# Mutations in an antibody Fv directed at a Nocardia YbaB/EbfC family protein

Target, a YbaB/EbfC family nucleoid-associated protein from Nocardia: MNNDERMLEIQRINERLAAVRGSARSRDGSVSIETDAGGRITDLYIADYAMDNGPQHLANLIIDRHRAALGKAEAAAVQLFEESR

Starting Fv, numbered sequentially along each chain: VH: EVQLVESGGGLVQPGGSLRLSCAASGFTLRHFDMNWVRQAPGKGLEWVGEIITTRGEVTTHYAESVKGRFTISRDDSKNSLYLQMNSLKTEDTAVYYCARMPFYVPYLSSTRFQTDPWGQGTTVTVSS VL: DIVMTQTPLSLSVTPGQPASISCKSSQSLGGSNGNLYLNWVLQKPGQSPQRLIYEVSNRFSGVPDRFSGSGSGTDFTLKISRVEAEDVGVYYCMQRRPPSTFGQGTKLEIK

All structures and effects on binding are computational predictions, not measurements.

## Heavy-chain threonine 53 to glutamine; light-chain asparagine 35 to methionine and arginine 96 to leucine

Following these three mutations, the complex shows impaired predicted binding, and the starting design remains the running best. Originally, the backbones of heavy-chain Thr53 and light-chain Arg96 hydrogen-bond to target Arg85 and Asn3, respectively, while light-chain Asn35 rests against target Met7. The variant cannot be placed reliably on the target, and no single mutation can be blamed.

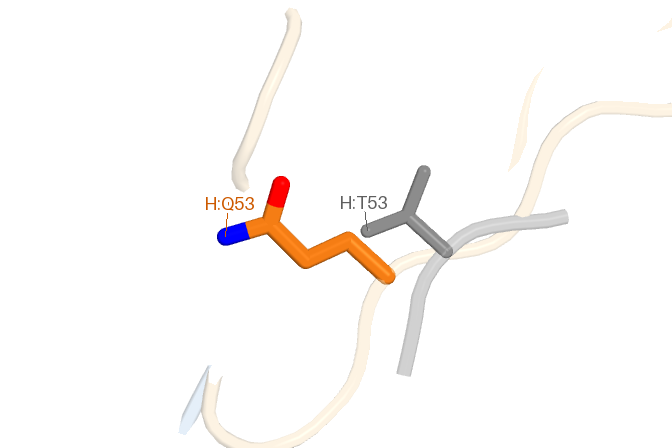
Heavy-chain threonine 53 to glutamine, with the old side chain gray and the new orange; target residues, blue in close-ups, are too distant to appear. Dashes in these pictures mark polar contacts in a single prediction; only those that persist from model to model count as bonds in the text.

## Heavy-chain tyrosine 107 to threonine and leucine 108 to isoleucine; light-chain proline 98 to valine

The computed call on this combination is neutral, and it is not kept. In CDR-H3, Thr107 retains target Ala18 but trades Leu17 and Ala37 for a backbone hydrogen bond with Gly38. Neighboring Ile108 meets target Leu17 and Ala77, where leucine covers Ala77, Val78 and Phe81. Light-chain Val98 only grazes target Asn3, the proline's partner. Gains elsewhere, including a salt bridge from heavy-chain Arg55 to target Glu9, may offset the lost packing.

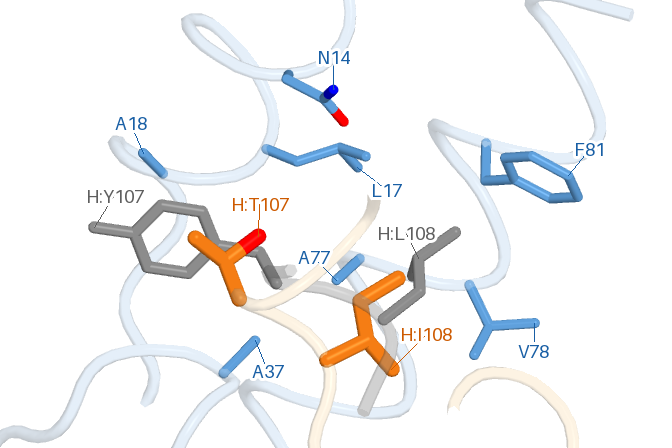
Heavy-chain tyrosine 107 to threonine and leucine 108 to isoleucine, near target Leu17, Ala18, Ala77 and Phe81.

## Heavy-chain tyrosine 104 to asparagine

With this mutation included, the binder is predicted to outbind the running best, so Asn104 is carried forward. Both residues hydrogen-bond to target Asn14 through the CDR-H3 backbone. The aromatic ring therefore seems dispensable, but the contacts do not explain the gain.

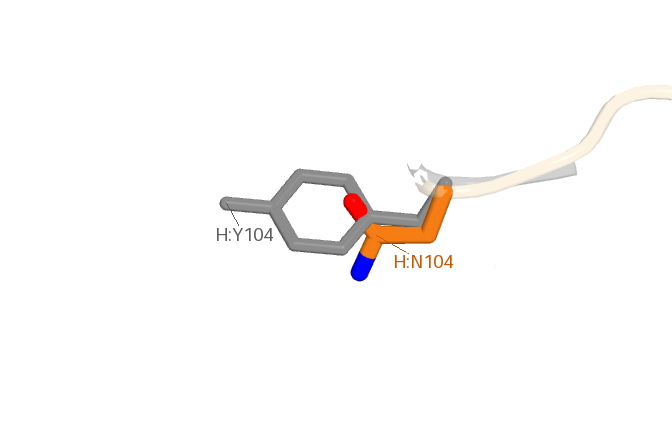
Heavy-chain tyrosine 104 to asparagine, with no target residue near enough to draw.

## Heavy-chain leucine 108 to aspartate

When this mutation is applied, binding is expected to weaken sharply, and leucine stays. Heavy-chain Leu108 lies against a nonpolar helical patch formed by target Ala77, Val78 and Phe81, whereas the variant has no dependable binding geometry. Aspartate probably gives up that hydrophobic packing and would have to shed water with no partner for its charge.

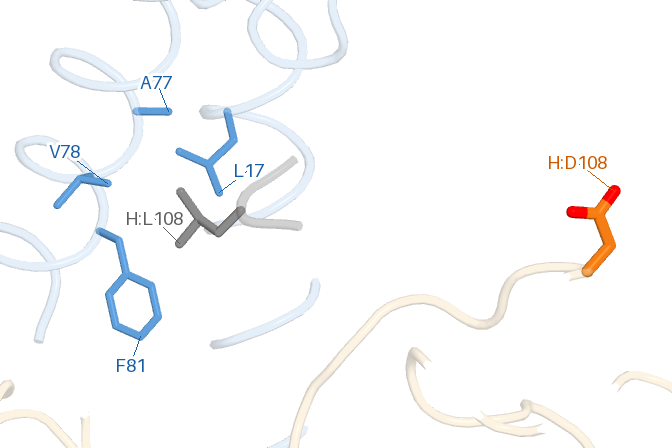
Heavy-chain leucine 108 to aspartate, overlaid on the earlier pose beside target Leu17, Ala77, Val78 and Phe81.

## Heavy-chain histidine 31 to leucine

Introduced into CDR-H1, this mutation conserves predicted affinity and is not adopted. Leucine, like histidine, contacts target Glu82 and makes a backbone hydrogen bond to Arg85, suggesting that neither interaction needs the imidazole ring.

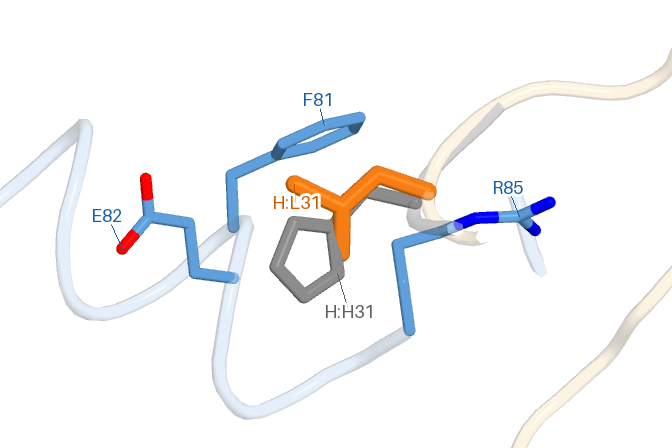
Heavy-chain histidine 31 to leucine, beside target Phe81, Glu82 and Arg85.

## Heavy-chain histidine 31 to arginine and leucine 108 to isoleucine; light-chain glycine 34 to threonine

The prediction marks this set as strongly affinity-reducing, and it is discarded. In the running best, heavy-chain His31 and Leu108 engage the target's C-terminal region, while light-chain Gly34 has no stable contact. The variant's placement is too uncertain to compare. The new arginine might repel target Arg85, or threonine might strain a CDR-L1 turn suited to glycine, but neither is tested alone.

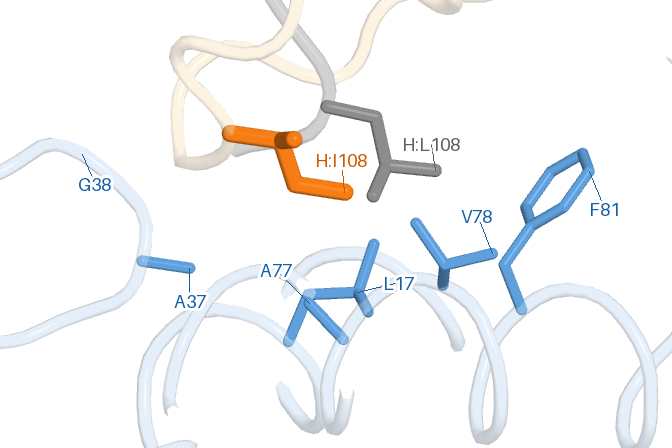
Heavy-chain leucine 108 to isoleucine, near target Leu17, Ala77, Val78 and Phe81.

## Heavy-chain valine 105 to phenylalanine

Following this mutation, the modelled complex shows improved binding, and Phe105 joins Asn104 in the running best. Valine at this CDR-H3 position only brushes target Ile10, Asn14, Leu17 and Phe81. Phenylalanine settles against Ile10 and Phe81, probably because its larger ring fills nonpolar space that valine cannot span. Nearby, heavy-chain His31 takes over packing against target Phe81 and Arg85 from heavy-chain Phe103.

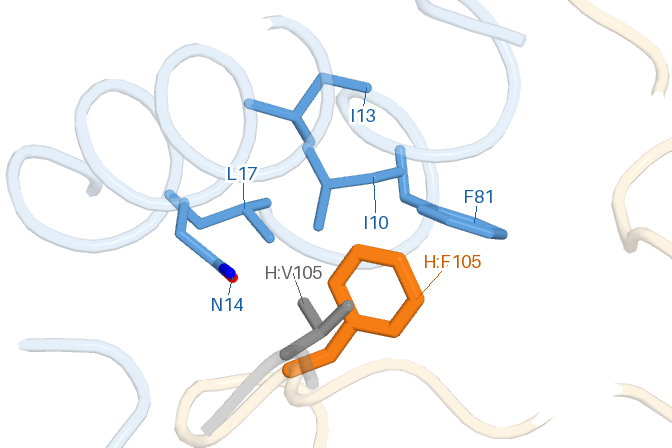
Heavy-chain valine 105 to phenylalanine, among target Ile10, Ile13, Asn14, Leu17 and Phe81.

## Heavy-chain glutamate 57 to isoleucine, phenylalanine 105 to methionine and leucine 108 to valine

Evaluated together, these mutations receive a strongly unfavorable binding prediction and are dropped. Heavy-chain position 57 loses target Met1, position 105 loses target Ile10, and position 108 loses target Val78 and Phe81. All three replacements are nonpolar, which suggests that reach and shape matter as well as hydrophobicity, although their individual effects are unresolved.

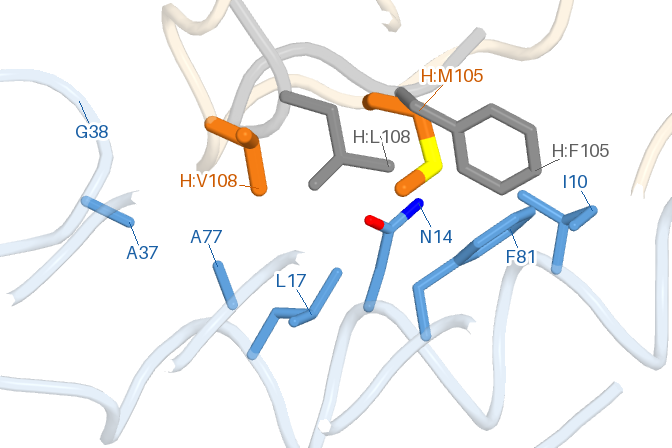
Heavy-chain leucine 108 to valine and phenylalanine 105 to methionine, near target Ile10, Leu17, Ala77 and Phe81.

## Heavy-chain threonine 54 to tyrosine and glutamate 57 to methionine; light-chain tyrosine 37 to valine

With these mutations included, the binder is expected to track the running best closely, and none is retained. In CDR-H2, Tyr54 keeps target Met1 and Glu9 but loses Arg6, and position 57 disengages from target Met1. Light-chain Val37 merely skims target Asn3, giving up tyrosine's packing against Asn3 and Met7 and its hydrogen bond to Asp4. The contacts do not explain why these losses cost so little.

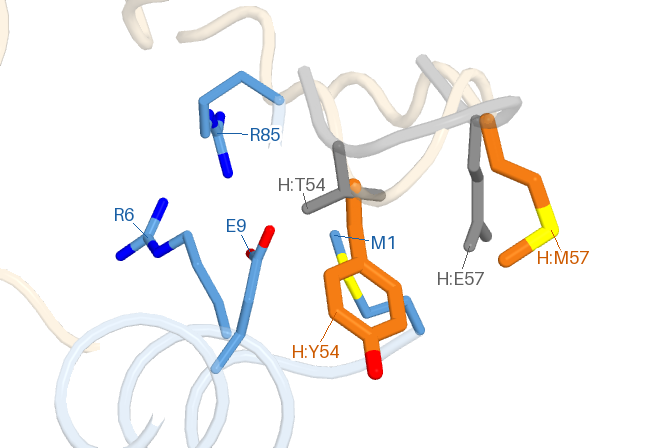
Heavy-chain threonine 54 to tyrosine and glutamate 57 to methionine, near target Met1, Arg6, Glu9 and Arg85.

## Heavy-chain arginine 55 to aspartate and tyrosine 107 to tryptophan; light-chain serine 32 to leucine

When these mutations are applied, predicted binding weakens greatly, so the running best stands. Beforehand, heavy-chain Arg55 hydrogen-bonds to the backbone of target Glu83 and lies along Ser84 and Arg85. Heavy-chain Tyr107 fits against target Leu17, Ala18, Ala37 and Gly38, while light-chain Ser32 makes no lasting contact. The variant yields no trustworthy pose. Charge reversal near target glutamates or crowding by tryptophan could each contribute.

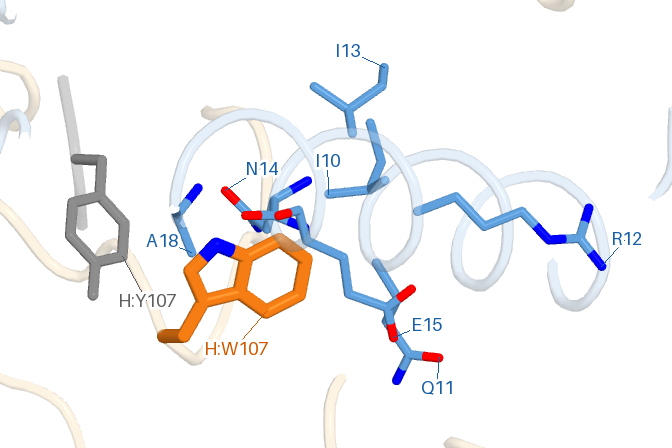
Heavy-chain tyrosine 107 to tryptophan, overlaid on the earlier pose near target Ile10, Gln11, Asn14 and Ala18.

## Light-chain phenylalanine 60 to aspartate

Introduced into CDR-L2, this mutation compromises computed affinity and is set aside. Neither residue consistently touches the target. Elsewhere, heavy-chain Thr53 and Thr54 lose target Arg6 and heavy-chain His31 loses target Phe81, although heavy-chain Phe105 gains target Ile13 and Leu17. The effect appears indirect, and its cause is unclear.

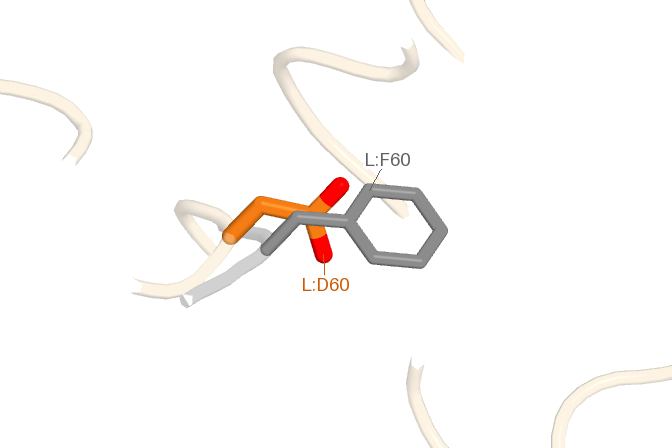
Light-chain phenylalanine 60 to aspartate, with the old binder overlaid on the new pose and no target residue within drawing range.

## Heavy-chain tyrosine 107 to phenylalanine

The prediction classes this mutation as affinity-neutral, and tyrosine stays. Phenylalanine preserves the contacts with target Leu17, Ala18, Ala37 and Gly38 and adds Asp36. The tyrosine hydroxyl thus seems to contribute little on this mostly nonpolar surface.

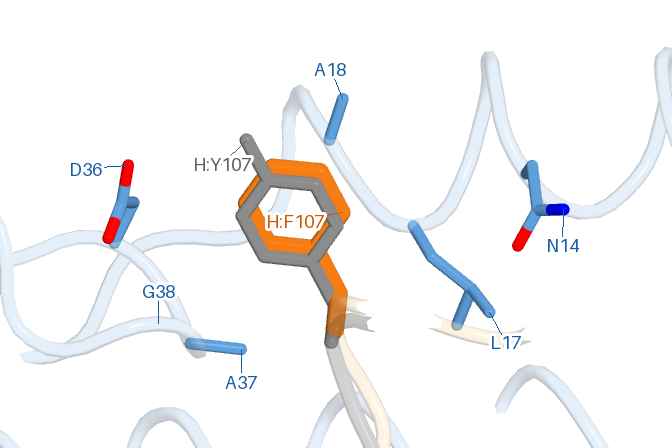
Heavy-chain tyrosine 107 to phenylalanine, beside target Leu17, Ala18, Asp36, Ala37 and Gly38.

## Heavy-chain threonine 54 to methionine and phenylalanine 103 to tyrosine; light-chain arginine 97 to asparagine

Following these mutations, predicted binding improves, and all three enter the running best. Heavy-chain Met54 keeps target Met1 and Glu9 while exchanging Arg6 for Glu5. Heavy-chain Tyr103 preserves the packing against target Met7 and Ile10 and adds a hydrogen bond to Arg6, plausibly through its hydroxyl. Light-chain Asn97 replaces a salt bridge to target Asp4 with a hydrogen bond to Asn3.

Target Arg6 also switches its salt bridge from heavy-chain Asp33 to Glu50 and loses its hydrogen bond with heavy-chain Thr53. A better polar environment for this arginine may underlie the gain, but no single mutation can be credited.

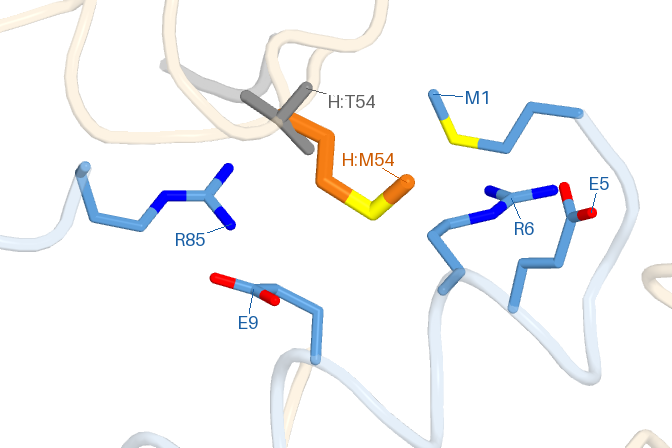
Heavy-chain threonine 54 to methionine, near target Met1, Glu5, Arg6, Glu9 and Arg85.

## Light-chain glycine 31 to alanine

The computed call on this CDR-L1 mutation is neutral, and glycine is kept. Both residues make only glancing contact with target Asp4, so the added methyl group apparently finds little to engage.

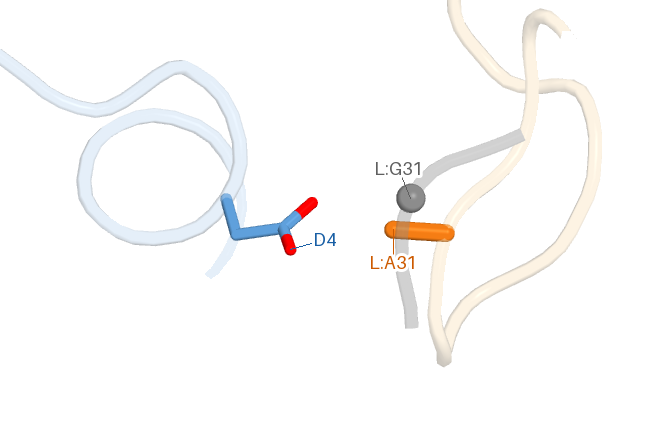
Light-chain glycine 31 to alanine, beside target Asp4.

## Heavy-chain histidine 31 to leucine, in the updated background

With leucine at this position, predicted binding again stays close to the running best, and histidine remains. Heavy-chain His31 now lies against target Phe81, Glu82 and Arg85. Leucine keeps only the Glu82 contact and the backbone hydrogen bond to Arg85, implying that histidine's extra packing adds little.

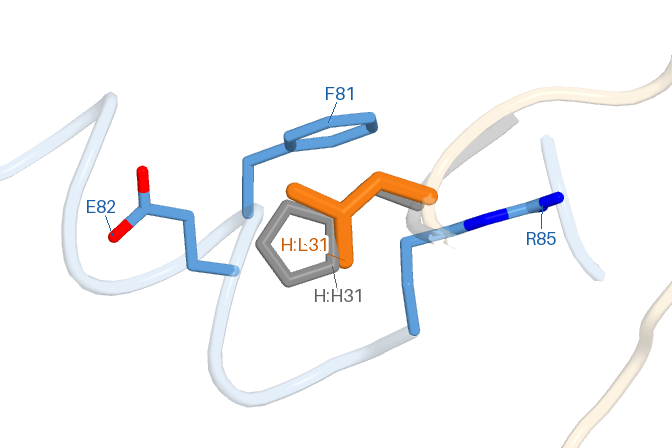
Heavy-chain histidine 31 to leucine, with target Phe81, Glu82 and Arg85.

## The resulting design

The overall best carries heavy-chain threonine 54 to methionine, phenylalanine 103 to tyrosine, tyrosine 104 to asparagine and valine 105 to phenylalanine, plus light-chain arginine 97 to asparagine. It is predicted to bind far better than the starting design, and its interface is modelled with confidence.

Final Fv: VH: EVQLVESGGGLVQPGGSLRLSCAASGFTLRHFDMNWVRQAPGKGLEWVGEIITMRGEVTTHYAESVKGRFTISRDDSKNSLYLQMNSLKTEDTAVYYCARMPYNFPYLSSTRFQTDPWGQGTTVTVSS VL: DIVMTQTPLSLSVTPGQPASISCKSSQSLGGSNGNLYLNWVLQKPGQSPQRLIYEVSNRFSGVPDRFSGSGSGTDFTLKISRVEAEDVGVYYCMQRNPPSTFGQGTKLEIK

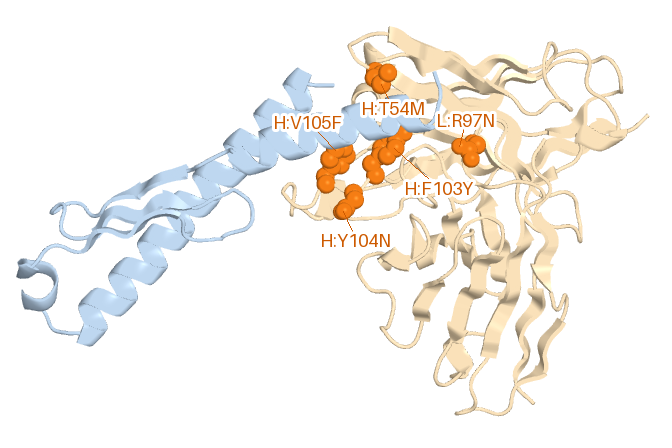
The whole final complex, with the target pale blue, the binder pale orange and the mutated side chains as orange spheres.

## What the predictions favor

The predictions favor a CDR-H3 that fits closely against the nonpolar surface formed by target Ile10, Leu17, Ala77, Val78 and Phe81. Single mutations support phenylalanine over valine at heavy-chain 105 and leucine over aspartate at 108, where isoleucine is tolerated in one combination. Asparagine is preferred to tyrosine at heavy-chain 104 for reasons that remain unclear, and either tyrosine or phenylalanine serves at 107.

Along the target's N-terminal helix, the favored design pairs target Arg6 with an acid and a hydrogen-bonding ring, heavy-chain Glu50 and Tyr103. The evidence supports Tyr103 only as a set with flexible heavy-chain Met54 and small, polar light-chain Asn97. Position 31 offers some latitude, accepting leucine in the heavy chain and alanine in the light chain.

The predictions argue most directly against aspartate at heavy-chain 108, and also at light-chain 60 despite its lack of steady target contact. On evidence from combinations only, they also discourage trimming heavy-chain 105 and 108 together, or pairing an acid at heavy-chain 55 with tryptophan at 107.